Designing an antibody against a Fulvivirga phosphoribosylpyrophosphate synthetase

An arginine stands out on a strand of the target, a phosphoribosylpyrophosphate synthetase from Fulvivirga (possibly just one domain of it). Acidic residues and a phenylalanine lie along the same strand, and helices flank the site. All structures and outcomes here are computational predictions, and none comes from an assay.

The target sequence is: MSKHDLHTVVEVLNTLKKEGFKDDFEFSNHSLKRVGQSKPYKVSEVEVVDEFRFEGETNPSDSSILYALKTEDGKKGTLIDSYGPQSNVELQNFIKEAS

The starting antibody Fv is: VH: QVQLVQSGAEVKKPGSSVKVSCKASGYNLAYRSLHWVRQAPGQGLEWIGYILASVGLTEYNQKFKDKATITADESTNTAYMELSSLRSEDTAVYYCARLTLKSSYWGQGTLVTVSS VL: DIQMTQSPSTLSASVGDRVTITCSASSSVNWVHWYQQKPGKAPKLLIYTTSKLQSGVPARFSGSGSGTEFTLTISSLQPDDFATYYCHQNFYLPFTFGQGTKVEVK

Predicted complex (target, then binder):
């Protein structure tokens, strides 16, 4: 049984920001980018530093995964995706290759 | 250089508890996950759980949720795992480990022997 | 829980043999990792995310697979390769290991 809720996700995000993971990343249009920037990152430019899972208490479709990322140009930040059947397959392939 | 140094071997009686320590260096335990894995004699590896110390986030394998309690002390960069109500089947080597998608760093292991 | 089932459980082989170990997941996973363990030592990561060699791991090791079926291959077994091998999935909680495959001297 998961012990997490949305409050816990926010706490982890805030803690990572204190450790310098200040950027928000998104995966859209087949590429990884920082929110508000157009520069796409190649798999070779990204390191997955850690990952955390948050399972939905009553509905598995509410589960999420949080990645802590570091990039070759010195940016650090986070990316959140759905976890399980609704996960983003292209993002998962990117994570697989980037690791 | 990530390094994990565990407390020494323990011999315990059934019904007692034990607290294994894992001192980390080379990274800040407060902001990075740390995992516990066990291996009973002659058996395979079993994942117990992990902690992210800054928020007290723990995830447990359901098999161990009533057996193990994972905690950490950020000021000493040390994680702990307490095993309660020890039984003979809890005899195992217990490892702490820093596990990421492409890296693994393991403590030397702590043998906990439960014997009457 | 996703069960990881390795085959065979024990494998007798000679130096120079090609060794193949399989890992079957009870439901689909995005990738697996392979660990090597020798008696009295902590596990050592060999292959991560199905097919990528960890730094310092000899090129005779390779991994492949997708979905529910994954393999570890040693192209030409060396004396240092007699050990127990574990597949590991860390995509779905709880994280799980295969039961292990012991590769021993024929």
């Amino acid at each position: 049984m998961s012990k997490h809720d949305l409050h816990t996700v926010v706490e982890v995000l805030n803690t990572l920001k204190k450790e310098g993971f200040k950027d928000d990343f998104e995966f859209s249009n087949h590429s990884l980018k920082r929110v508000g920037q157009s520069k796409p990152y190649k798999v070779s430019e990204v390191e997955v530093v850690d990952e955390f899972r948050f399972e939905g208490e009553t509905n598995p479709s509410d589960s999420s995964i949080l990645y802590a990322l570091k990039t070759e140009d010195g940016k650090k930040g986070t990316l959140i995706d759905s976890y399980g059947p609704q996960s983003n397959v292209e993002l998962q392939n990117f994570i697989k290759e980037a690791s | 250089q990530v390094q994990l140094v565990q407390s020494g071997a323990e011999v315990k009686k059934p019904g007692s508890s034990v607290k294994v320590s894992c001192k980390a260096s080379g990274y800040n335990l407060a902001y990075r996950s740390l995992h516990w894995v066990r291996q009973a004699p002659g058996q395979g590896l079993e994942w117990i759980g992990y902690i992210l110390a800054s928020v007290g986030l723990t995830e447990y394998n359901q098999k161990f949720k009533d057996k193990a309690t994972i905690t950490a002390d950020e000021s000493t960069n040390t994680a702990y795992m307490e095993l309660s109500s020890l039984r003979s089947e809890d005899t195992a080597v217990y490892y702490c480990a820093r596990l990421t998608l492409k890296s693994s760093y393991w403590g030397q292991g702590t043998l906990v022997t439960v014997s009457s | 829980d996703i069960q990881m089932t390795q085959s065979p459980s024990t494998l007798s082989a000679s130096v120079g043999d090609r060794v193949t170990i399989t890992c079957s997941a009870s439901s689909s996973v995005n990738w697996v990792h392979w660990y090597q363990q020798k008696p009295g030592k902590a596990p050592k990561l060999l292959i991560y995310t199905t097919s990528k060699l960890q730094s310092g791991v000899p090129a005779r090791f390779s991994g492949s697979g997708s979905g529910t079926e994954f393999t570890l291959t040693i192209s030409s077994l060396q004396p240092d390769d007699f050990a127990t091998y574990y597949c590991h999935q860390n995509f779905y909680l709880p994280f799980t290991f295969g039961q292990g495959t012991k590769v021993e001297v024929k």

Numbering runs sequentially along each chain, not by an antibody scheme. Binder residues are marked heavy-chain or light-chain, and unmarked residues belong to the target. The arginine is Arg53, met at the start by both antibody chains. Each round makes replacements in the parent, the best design so far.

1. What happens with heavy-chain Leu57→Tyr + light-chain Phe95→Trp, where the leucine rests on His4 and the phenylalanine on Arg53? The prediction is about level, so the parent stays. The tyrosine lies against Thr8 and Phe54, and the tryptophan still covers Arg53. Hydrogen bonds from heavy-chain Glu59 to His4 and from the light-chain Leu93 backbone to Tyr83 disappear, perhaps cancelling any gain.

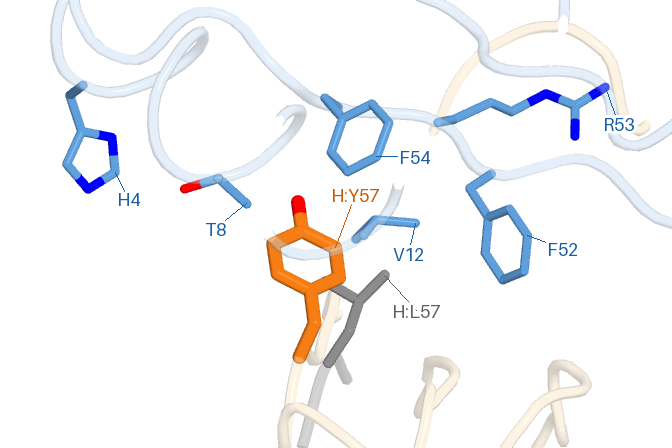
Heavy-chain Leu57→Tyr, with the old side chain gray, the new one orange and target residues, including His4, Thr8 and Phe54, blue. These views use one predicted model apiece and draw its polar contacts as dashes; the description keeps to bonds found in a majority of the models.

2. Heavy-chain Leu101 leans on Val48 and Glu51, while light-chain Asn90 hydrogen-bonds to Arg53 through its backbone. How does heavy-chain Leu101→Ala + light-chain Asn90→Asp fare? It comes out far behind in the prediction and is dropped. No reliable complex emerges. Alanine may leave a gap, or aspartate may be repelled by Glu51, but the effects cannot be separated.

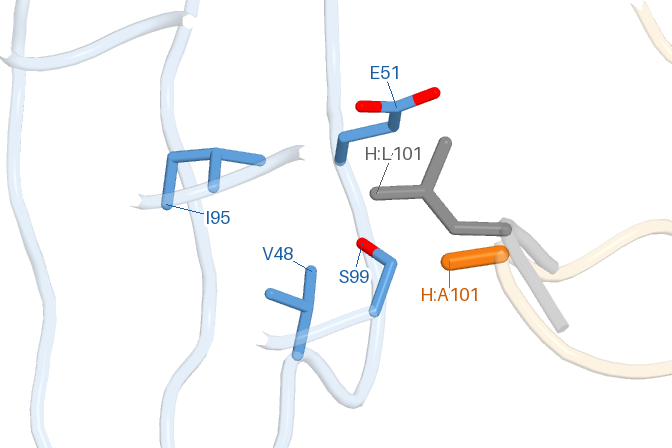
Heavy-chain Leu101→Ala beside Val48, Glu51, Ile95 and Ser99.

3. What follows from heavy-chain Tyr31→Gln + light-chain Phe95→Gly, given that the tyrosine touches Thr15 and Glu19 and the phenylalanine touches Arg53? The pair is predicted to impair binding severely, and the parent stands. The model cannot place this antibody with confidence. Removing the ring over Arg53 is a plausible cause, though the glutamine may contribute.

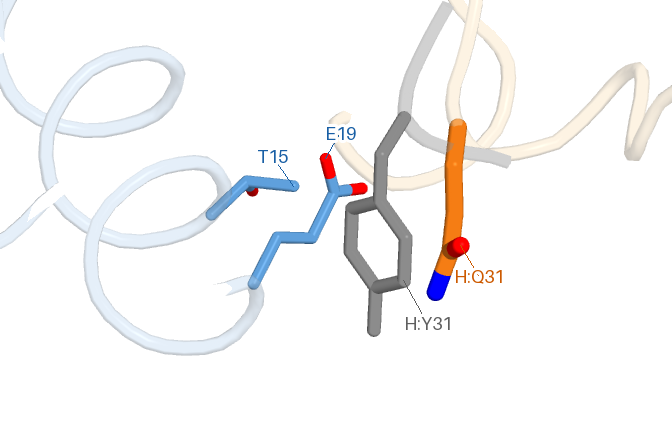
Heavy-chain Tyr31→Gln beside Thr15 and Glu19.

4. Light-chain Thr49 sits against Lys96 and hydrogen-bonds to its backbone. What does light-chain Thr49→Gln do? This single replacement falls far behind in the prediction and is discarded. Its position on the target is uncertain. Glutamine is also polar, but it is probably too long to reproduce threonine's close approach to the backbone.

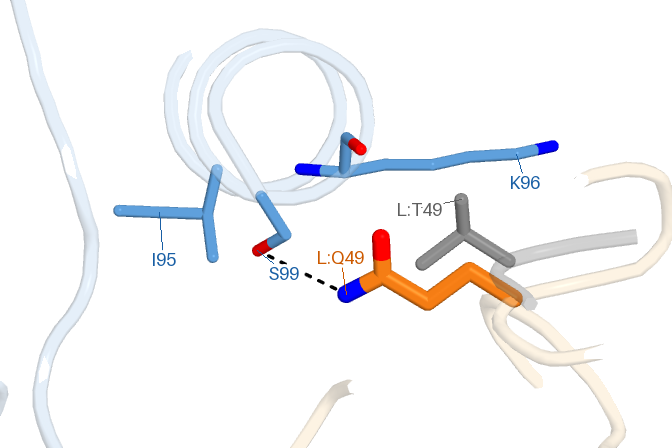
Light-chain Thr49→Gln near Ile95, Lys96 and Ser99.

5. How about heavy-chain Ala30→Val + heavy-chain Tyr31→Gly, where the alanine has no lasting contact and the tyrosine lies on Thr15 and Glu19? The pair is predicted to improve binding and becomes the parent. The valine now meets Glu19, while the glycine only grazes Leu16, Glu19 and Phe52. Heavy-chain Val55 also reaches Thr15. Redistributing bulk may let the loop settle against the helix, although neither replacement can be credited alone.

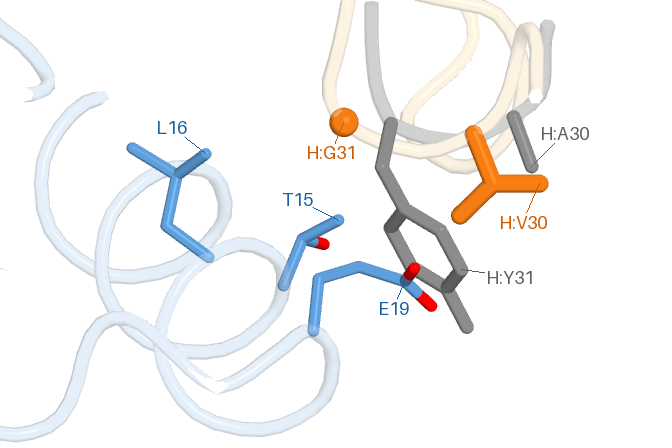
Heavy-chain Ala30→Val + heavy-chain Tyr31→Gly near Thr15, Leu16 and Glu19.

6. In this parent, heavy-chain Asn28 hydrogen-bonds to Glu19, and light-chain Lys52 holds Glu97 by a salt bridge and a hydrogen bond to its backbone. Where does heavy-chain Asn28→Tyr + light-chain Lys52→Arg land? It lands far behind in the prediction, so neither is kept. No dependable structure results. Arginine preserves the charge, but both new side chains are larger and may disturb the geometry of these polar contacts.

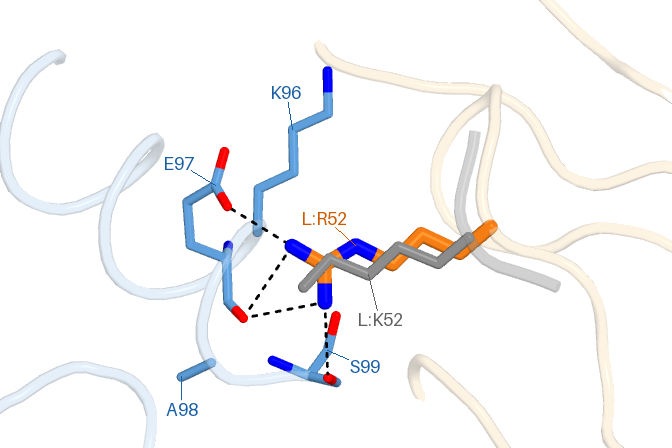
Light-chain Lys52→Arg near Lys96, Glu97, Ala98 and Ser99.

7. Heavy-chain Gly31 only brushes Leu16, Glu19 and Phe52. What is the effect of heavy-chain Gly31→Arg? It is predicted to impair binding, and the glycine stays. The arginine forms a salt bridge with Glu19, as does heavy-chain Arg32, and heavy-chain Lys102 pairs with Glu47. However, heavy-chain Ser33 loses its backbone hydrogen bond to Asp50, heavy-chain Val30 leaves Glu19, and heavy-chain Val55 leaves Thr15. The new charge pairs seem to come at the expense of fit.

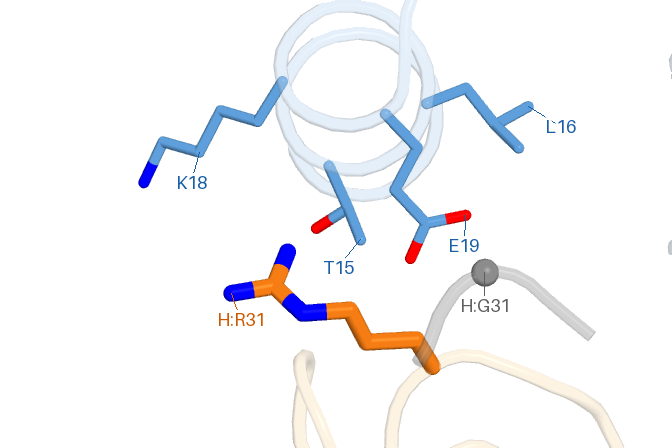
Heavy-chain Gly31→Arg near Thr15, Leu16, Lys18 and Glu19.

8. What about heavy-chain Gly31→Arg + heavy-chain Ser33→Gln, where the glycine makes those same faint contacts and the serine hydrogen-bonds to Asp50? This design comes out ahead in the prediction and is the new parent. The arginine rests on Thr15 and pairs with Glu19, and the glutamine lies against Phe52. Heavy-chain Arg32 now bridges Glu19 and Asp50 while touching Phe52. Since the glutamine is the only difference from round 7, it makes the difference in this setting, possibly by seating the loop so that both arginines are well placed.

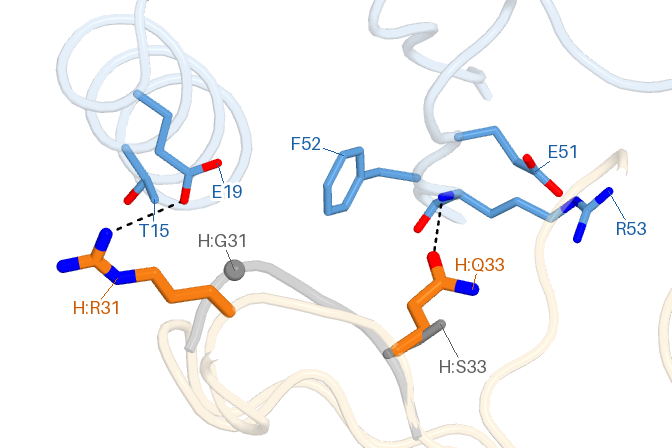
Heavy-chain Gly31→Arg + heavy-chain Ser33→Gln near Thr15, Glu19 and Phe52, with the old binder laid onto the new pose.

9. With heavy-chain Arg32 engaging Glu19, Asp50 and Phe52, and heavy-chain Leu57 just skimming Arg53, what comes of heavy-chain Arg32→His + heavy-chain Leu57→Trp? Predicted binding is much impaired, and the parent remains. The complex cannot be modelled reliably. Histidine is shorter than arginine and mostly neutral, so it is unlikely to span the acids, and the bulky tryptophan may add to the trouble.

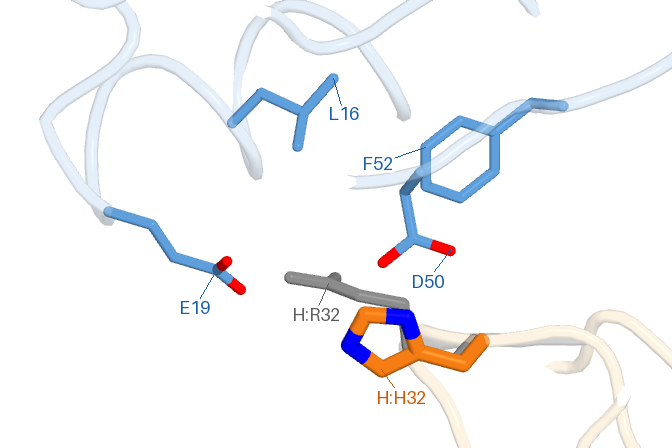
Heavy-chain Arg32→His near Glu19, Asp50 and Phe52, with the variant laid onto the earlier design's pose.

10. Heavy-chain Gln33 lies on Phe52, and heavy-chain Ser54 has only a glancing contact with Glu11. How does the target take heavy-chain Gln33→Leu + heavy-chain Ser54→Trp? The variant trails far behind in the prediction and is set aside. No trustworthy binding arrangement appears. Leucine might suit a phenylalanine but lacks glutamine's polar tip, and tryptophan may crowd the helix.

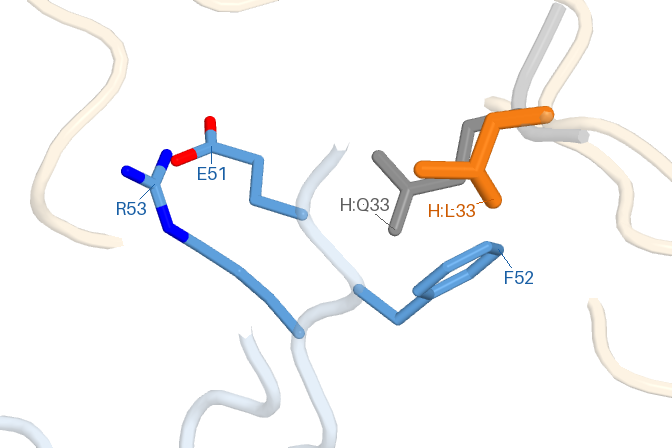
Heavy-chain Gln33→Leu beside Glu51, Phe52 and Arg53.

11. What results from light-chain Asn90→Gln + light-chain Tyr92→Asp, when the asparagine's backbone bonds to Arg53 and the tyrosine rests on Gly84? A large loss of binding is predicted, and neither replacement is carried forward. The antibody's placement is again in doubt. Aspartate swaps a broad ring for a small charge, and glutamine could reshape the loop that presents its backbone to Arg53.

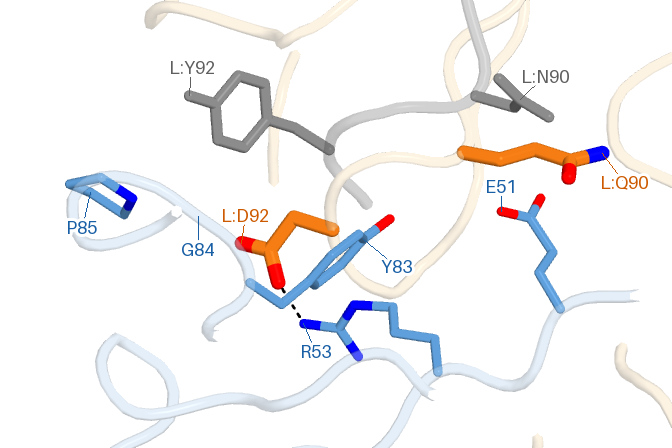
Light-chain Asn90→Gln + light-chain Tyr92→Asp near Arg53, Tyr83 and Gly84.

12. Light-chain Asn90 and light-chain Phe95 both meet Arg53, by a backbone hydrogen bond and by packing respectively. What does light-chain Asn90→Glu + light-chain Phe95→Leu bring? It comes out behind in the prediction, leaving the parent in place. The glutamate keeps the backbone bond and adds a salt bridge to Arg53, but sits near the like charge of Glu51. The leucine hardly reaches Arg53, and heavy-chain Glu59 comes close to Glu55. Repulsion and lost aromatic packing probably outweigh the salt bridge.

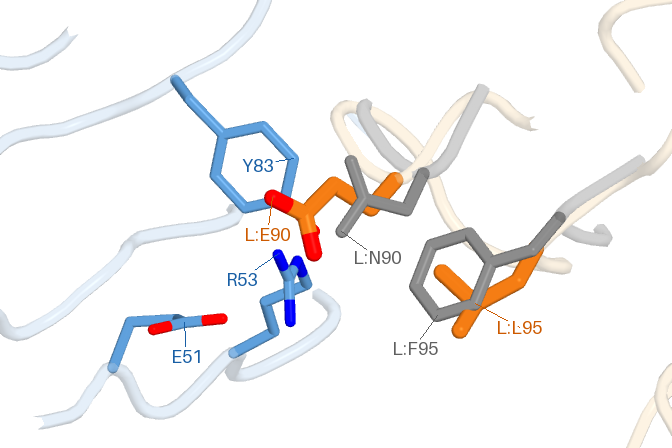
Light-chain Asn90→Glu + light-chain Phe95→Leu near Glu51, Arg53 and Tyr83.

13. How does heavy-chain Arg31→Thr + heavy-chain Val55→Lys perform, given that the arginine engages Thr15 and Glu19 and the valine nestles against Thr8, Glu11 and Val12? It is predicted to impair binding greatly and is not kept. The model finds no convincing complex. Threonine cannot make the salt bridge, and lysine, though it could attract Glu11, may fit poorly where a compact nonpolar group sat.

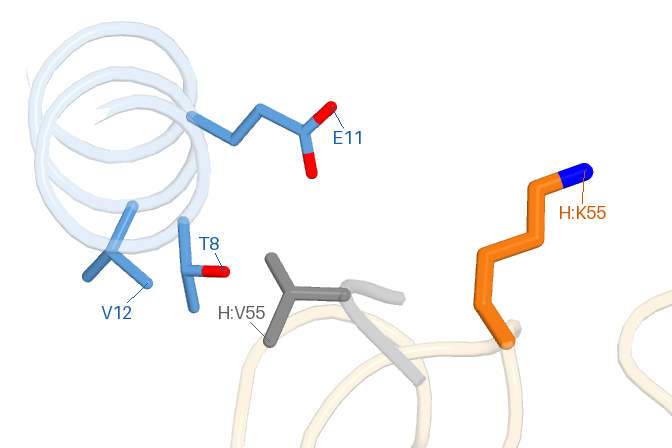
Heavy-chain Val55→Lys near Thr8, Glu11 and Val12, with the variant laid onto the earlier design's pose.

14. Heavy-chain Arg31 still meets Thr15 and Glu19, and the light-chain Asn90 backbone still holds Arg53. What happens with heavy-chain Arg31→Leu + light-chain Asn90→Arg? The prediction puts it far behind, so the parent holds. The leucine touches Thr15 and Glu19 without a salt bridge, and the new arginine keeps the backbone bond. Heavy-chain Arg32 slips off Phe52, and light-chain Tyr92 off Gly84. The missing charge pair may matter, as may a positive charge introduced near Arg53.

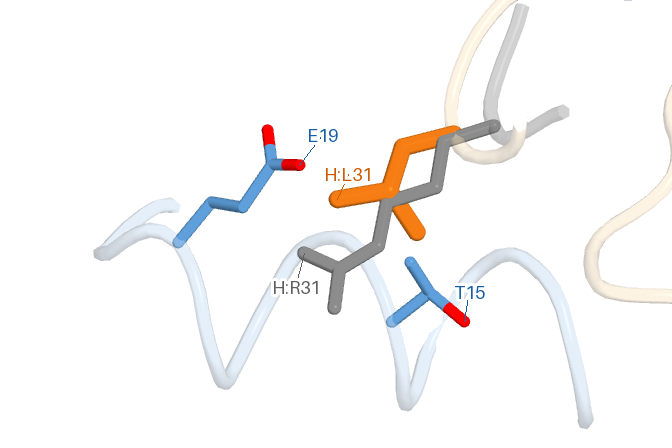
Heavy-chain Arg31→Leu beside Thr15 and Glu19.

15. Light-chain Phe91 lies against Tyr83 and Gln92. What does light-chain Phe91→Tyr change? It is predicted to impair binding sharply, and the phenylalanine stays. No confident structure is available to explain the loss. The only addition is a hydroxyl, which may be hard to accommodate without shifting nearby contacts.

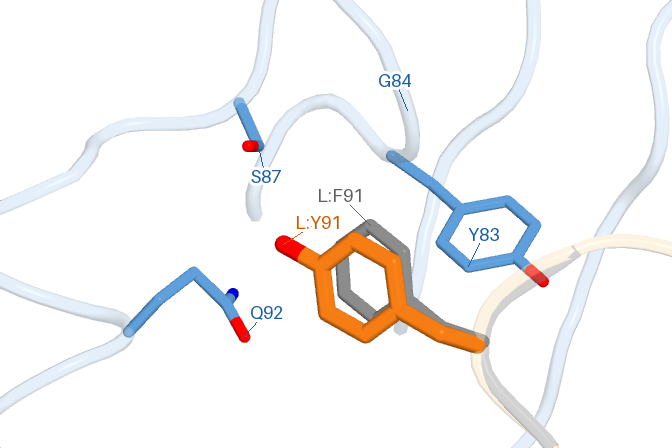
Light-chain Phe91→Tyr near Tyr83, Ser87 and Gln92, with the variant laid onto the earlier design's pose.

16. What does heavy-chain Leu57→Tyr do by itself, in a parent whose leucine scarcely meets Arg53? It comes out behind in the prediction and is left out. The tyrosine reaches Thr8 and Phe54, as in round 1, and hydrogen-bonds to the Glu55 backbone. Meanwhile heavy-chain Arg32 loses touch with Phe52. The extra contacts may therefore come at a cost elsewhere.

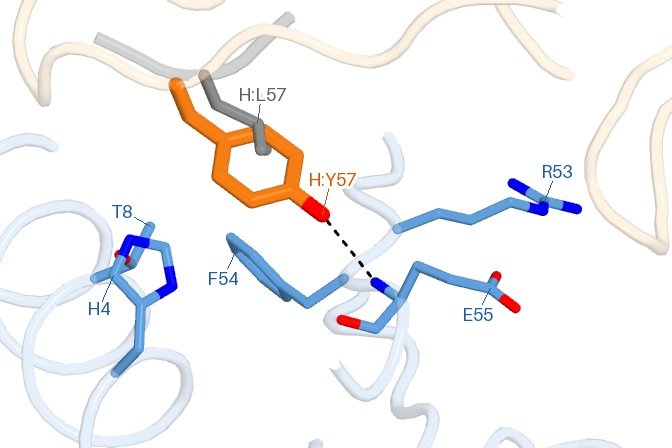
Heavy-chain Leu57→Tyr near Thr8, Arg53, Phe54 and Glu55.

17. Heavy-chain Glu59 makes faint contact with Glu55, and light-chain Phe91 packs against Tyr83 and Gln92. How does heavy-chain Glu59→Arg + light-chain Phe91→Tyr compare? The pair is predicted to impair binding and is dropped. The arginine forms a salt bridge with Glu55 and bonds to its backbone, and heavy-chain Tyr50 also bonds to Glu55. The new tyrosine keeps the packing and hydrogen-bonds to Ser87 and, through its backbone, to Arg53. The loss is milder than in round 15, suggesting that the charge reversal partly offsets the hydroxyl's cost, though these contacts do not explain the remaining deficit.

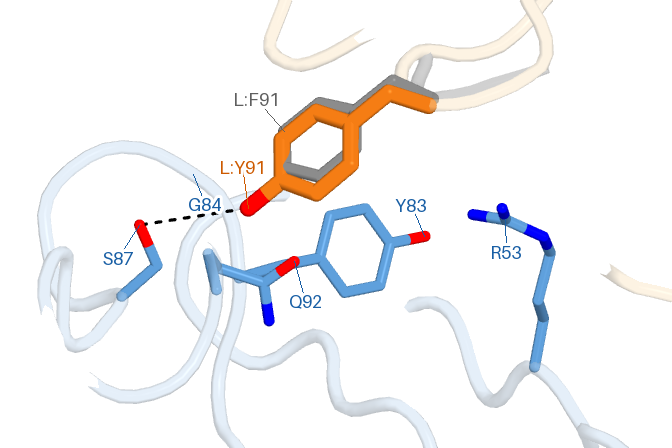
Light-chain Phe91→Tyr near Arg53, Tyr83, Ser87 and Gln92.

18. Heavy-chain Ser104 has no persistent contact with the target. What follows from heavy-chain Ser104→Ala? It is predicted to improve binding and becomes the parent. The alanine makes no steady contact either, and light-chain Tyr92 loses touch with Gly84. The contacts do not explain the gain, which might arise indirectly from the shape of the loop.

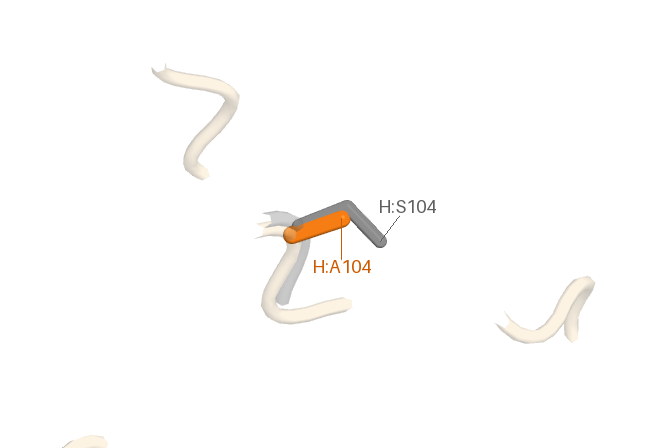
Heavy-chain Ser104→Ala, with no target residue close enough to be drawn.

The best design overall comes from round 18. It is far ahead of the start in the prediction, with a confidently modelled interface. It carries heavy-chain Ala30→Val + heavy-chain Tyr31→Arg + heavy-chain Ser33→Gln + heavy-chain Ser104→Ala, and its light chain is unchanged.

Its sequence is: VH: QVQLVQSGAEVKKPGSSVKVSCKASGYNLVRRQLHWVRQAPGQGLEWIGYILASVGLTEYNQKFKDKATITADESTNTAYMELSSLRSEDTAVYYCARLTLKSAYWGQGTLVTVSS VL: DIQMTQSPSTLSASVGDRVTITCSASSSVNWVHWYQQKPGKAPKLLIYTTSKLQSGVPARFSGSGSGTEFTLTISSLQPDDFATYYCHQNFYLPFTFGQGTKVEVK

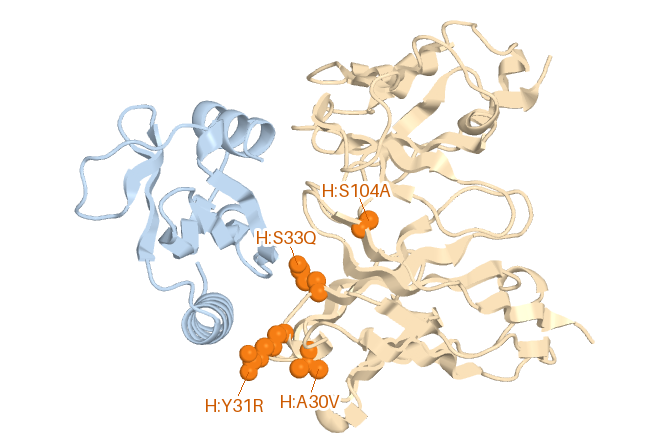
The whole final complex, with the target pale blue, the binder pale orange and side chains that differ from the start as orange spheres.

For this target, the predictions favor long, positive side chains facing the acids: heavy-chain Arg31 and heavy-chain Arg32 at Glu19, heavy-chain Arg32 and heavy-chain Arg98 at Asp50, and heavy-chain Lys102 at Glu47. Heavy-chain Arg31 is favored only together with heavy-chain Gln33, which in the final model lies on Phe52 and bonds to the Glu51 backbone. Nonpolar side chains complete this side, with heavy-chain Leu52 on Phe52, heavy-chain Val55 on the helix at Val12 and heavy-chain Leu101 on Val48. Away from the contacts, alanine is preferred to serine at heavy-chain position 104.

At Arg53, the predictions favor backbone hydrogen bonds from light-chain Asn90 and light-chain Phe91, with an aromatic ring at light-chain position 95. Light-chain Tyr92 covers Tyr83. The helix ending at Glu97 is met by the ring of light-chain Trp31, the short polar side chains of light-chain Asn30 and light-chain Thr49, and light-chain Lys52.

The clearest things to avoid, each tested alone, are glutamine at light-chain position 49, tyrosine at light-chain position 91 and tyrosine at heavy-chain position 57. Every variant that alters light-chain Asn90 also falls behind, though always alongside a second replacement. Throughout, the predictions favor a new salt bridge or hydrogen bond only when the surrounding interface accommodates it.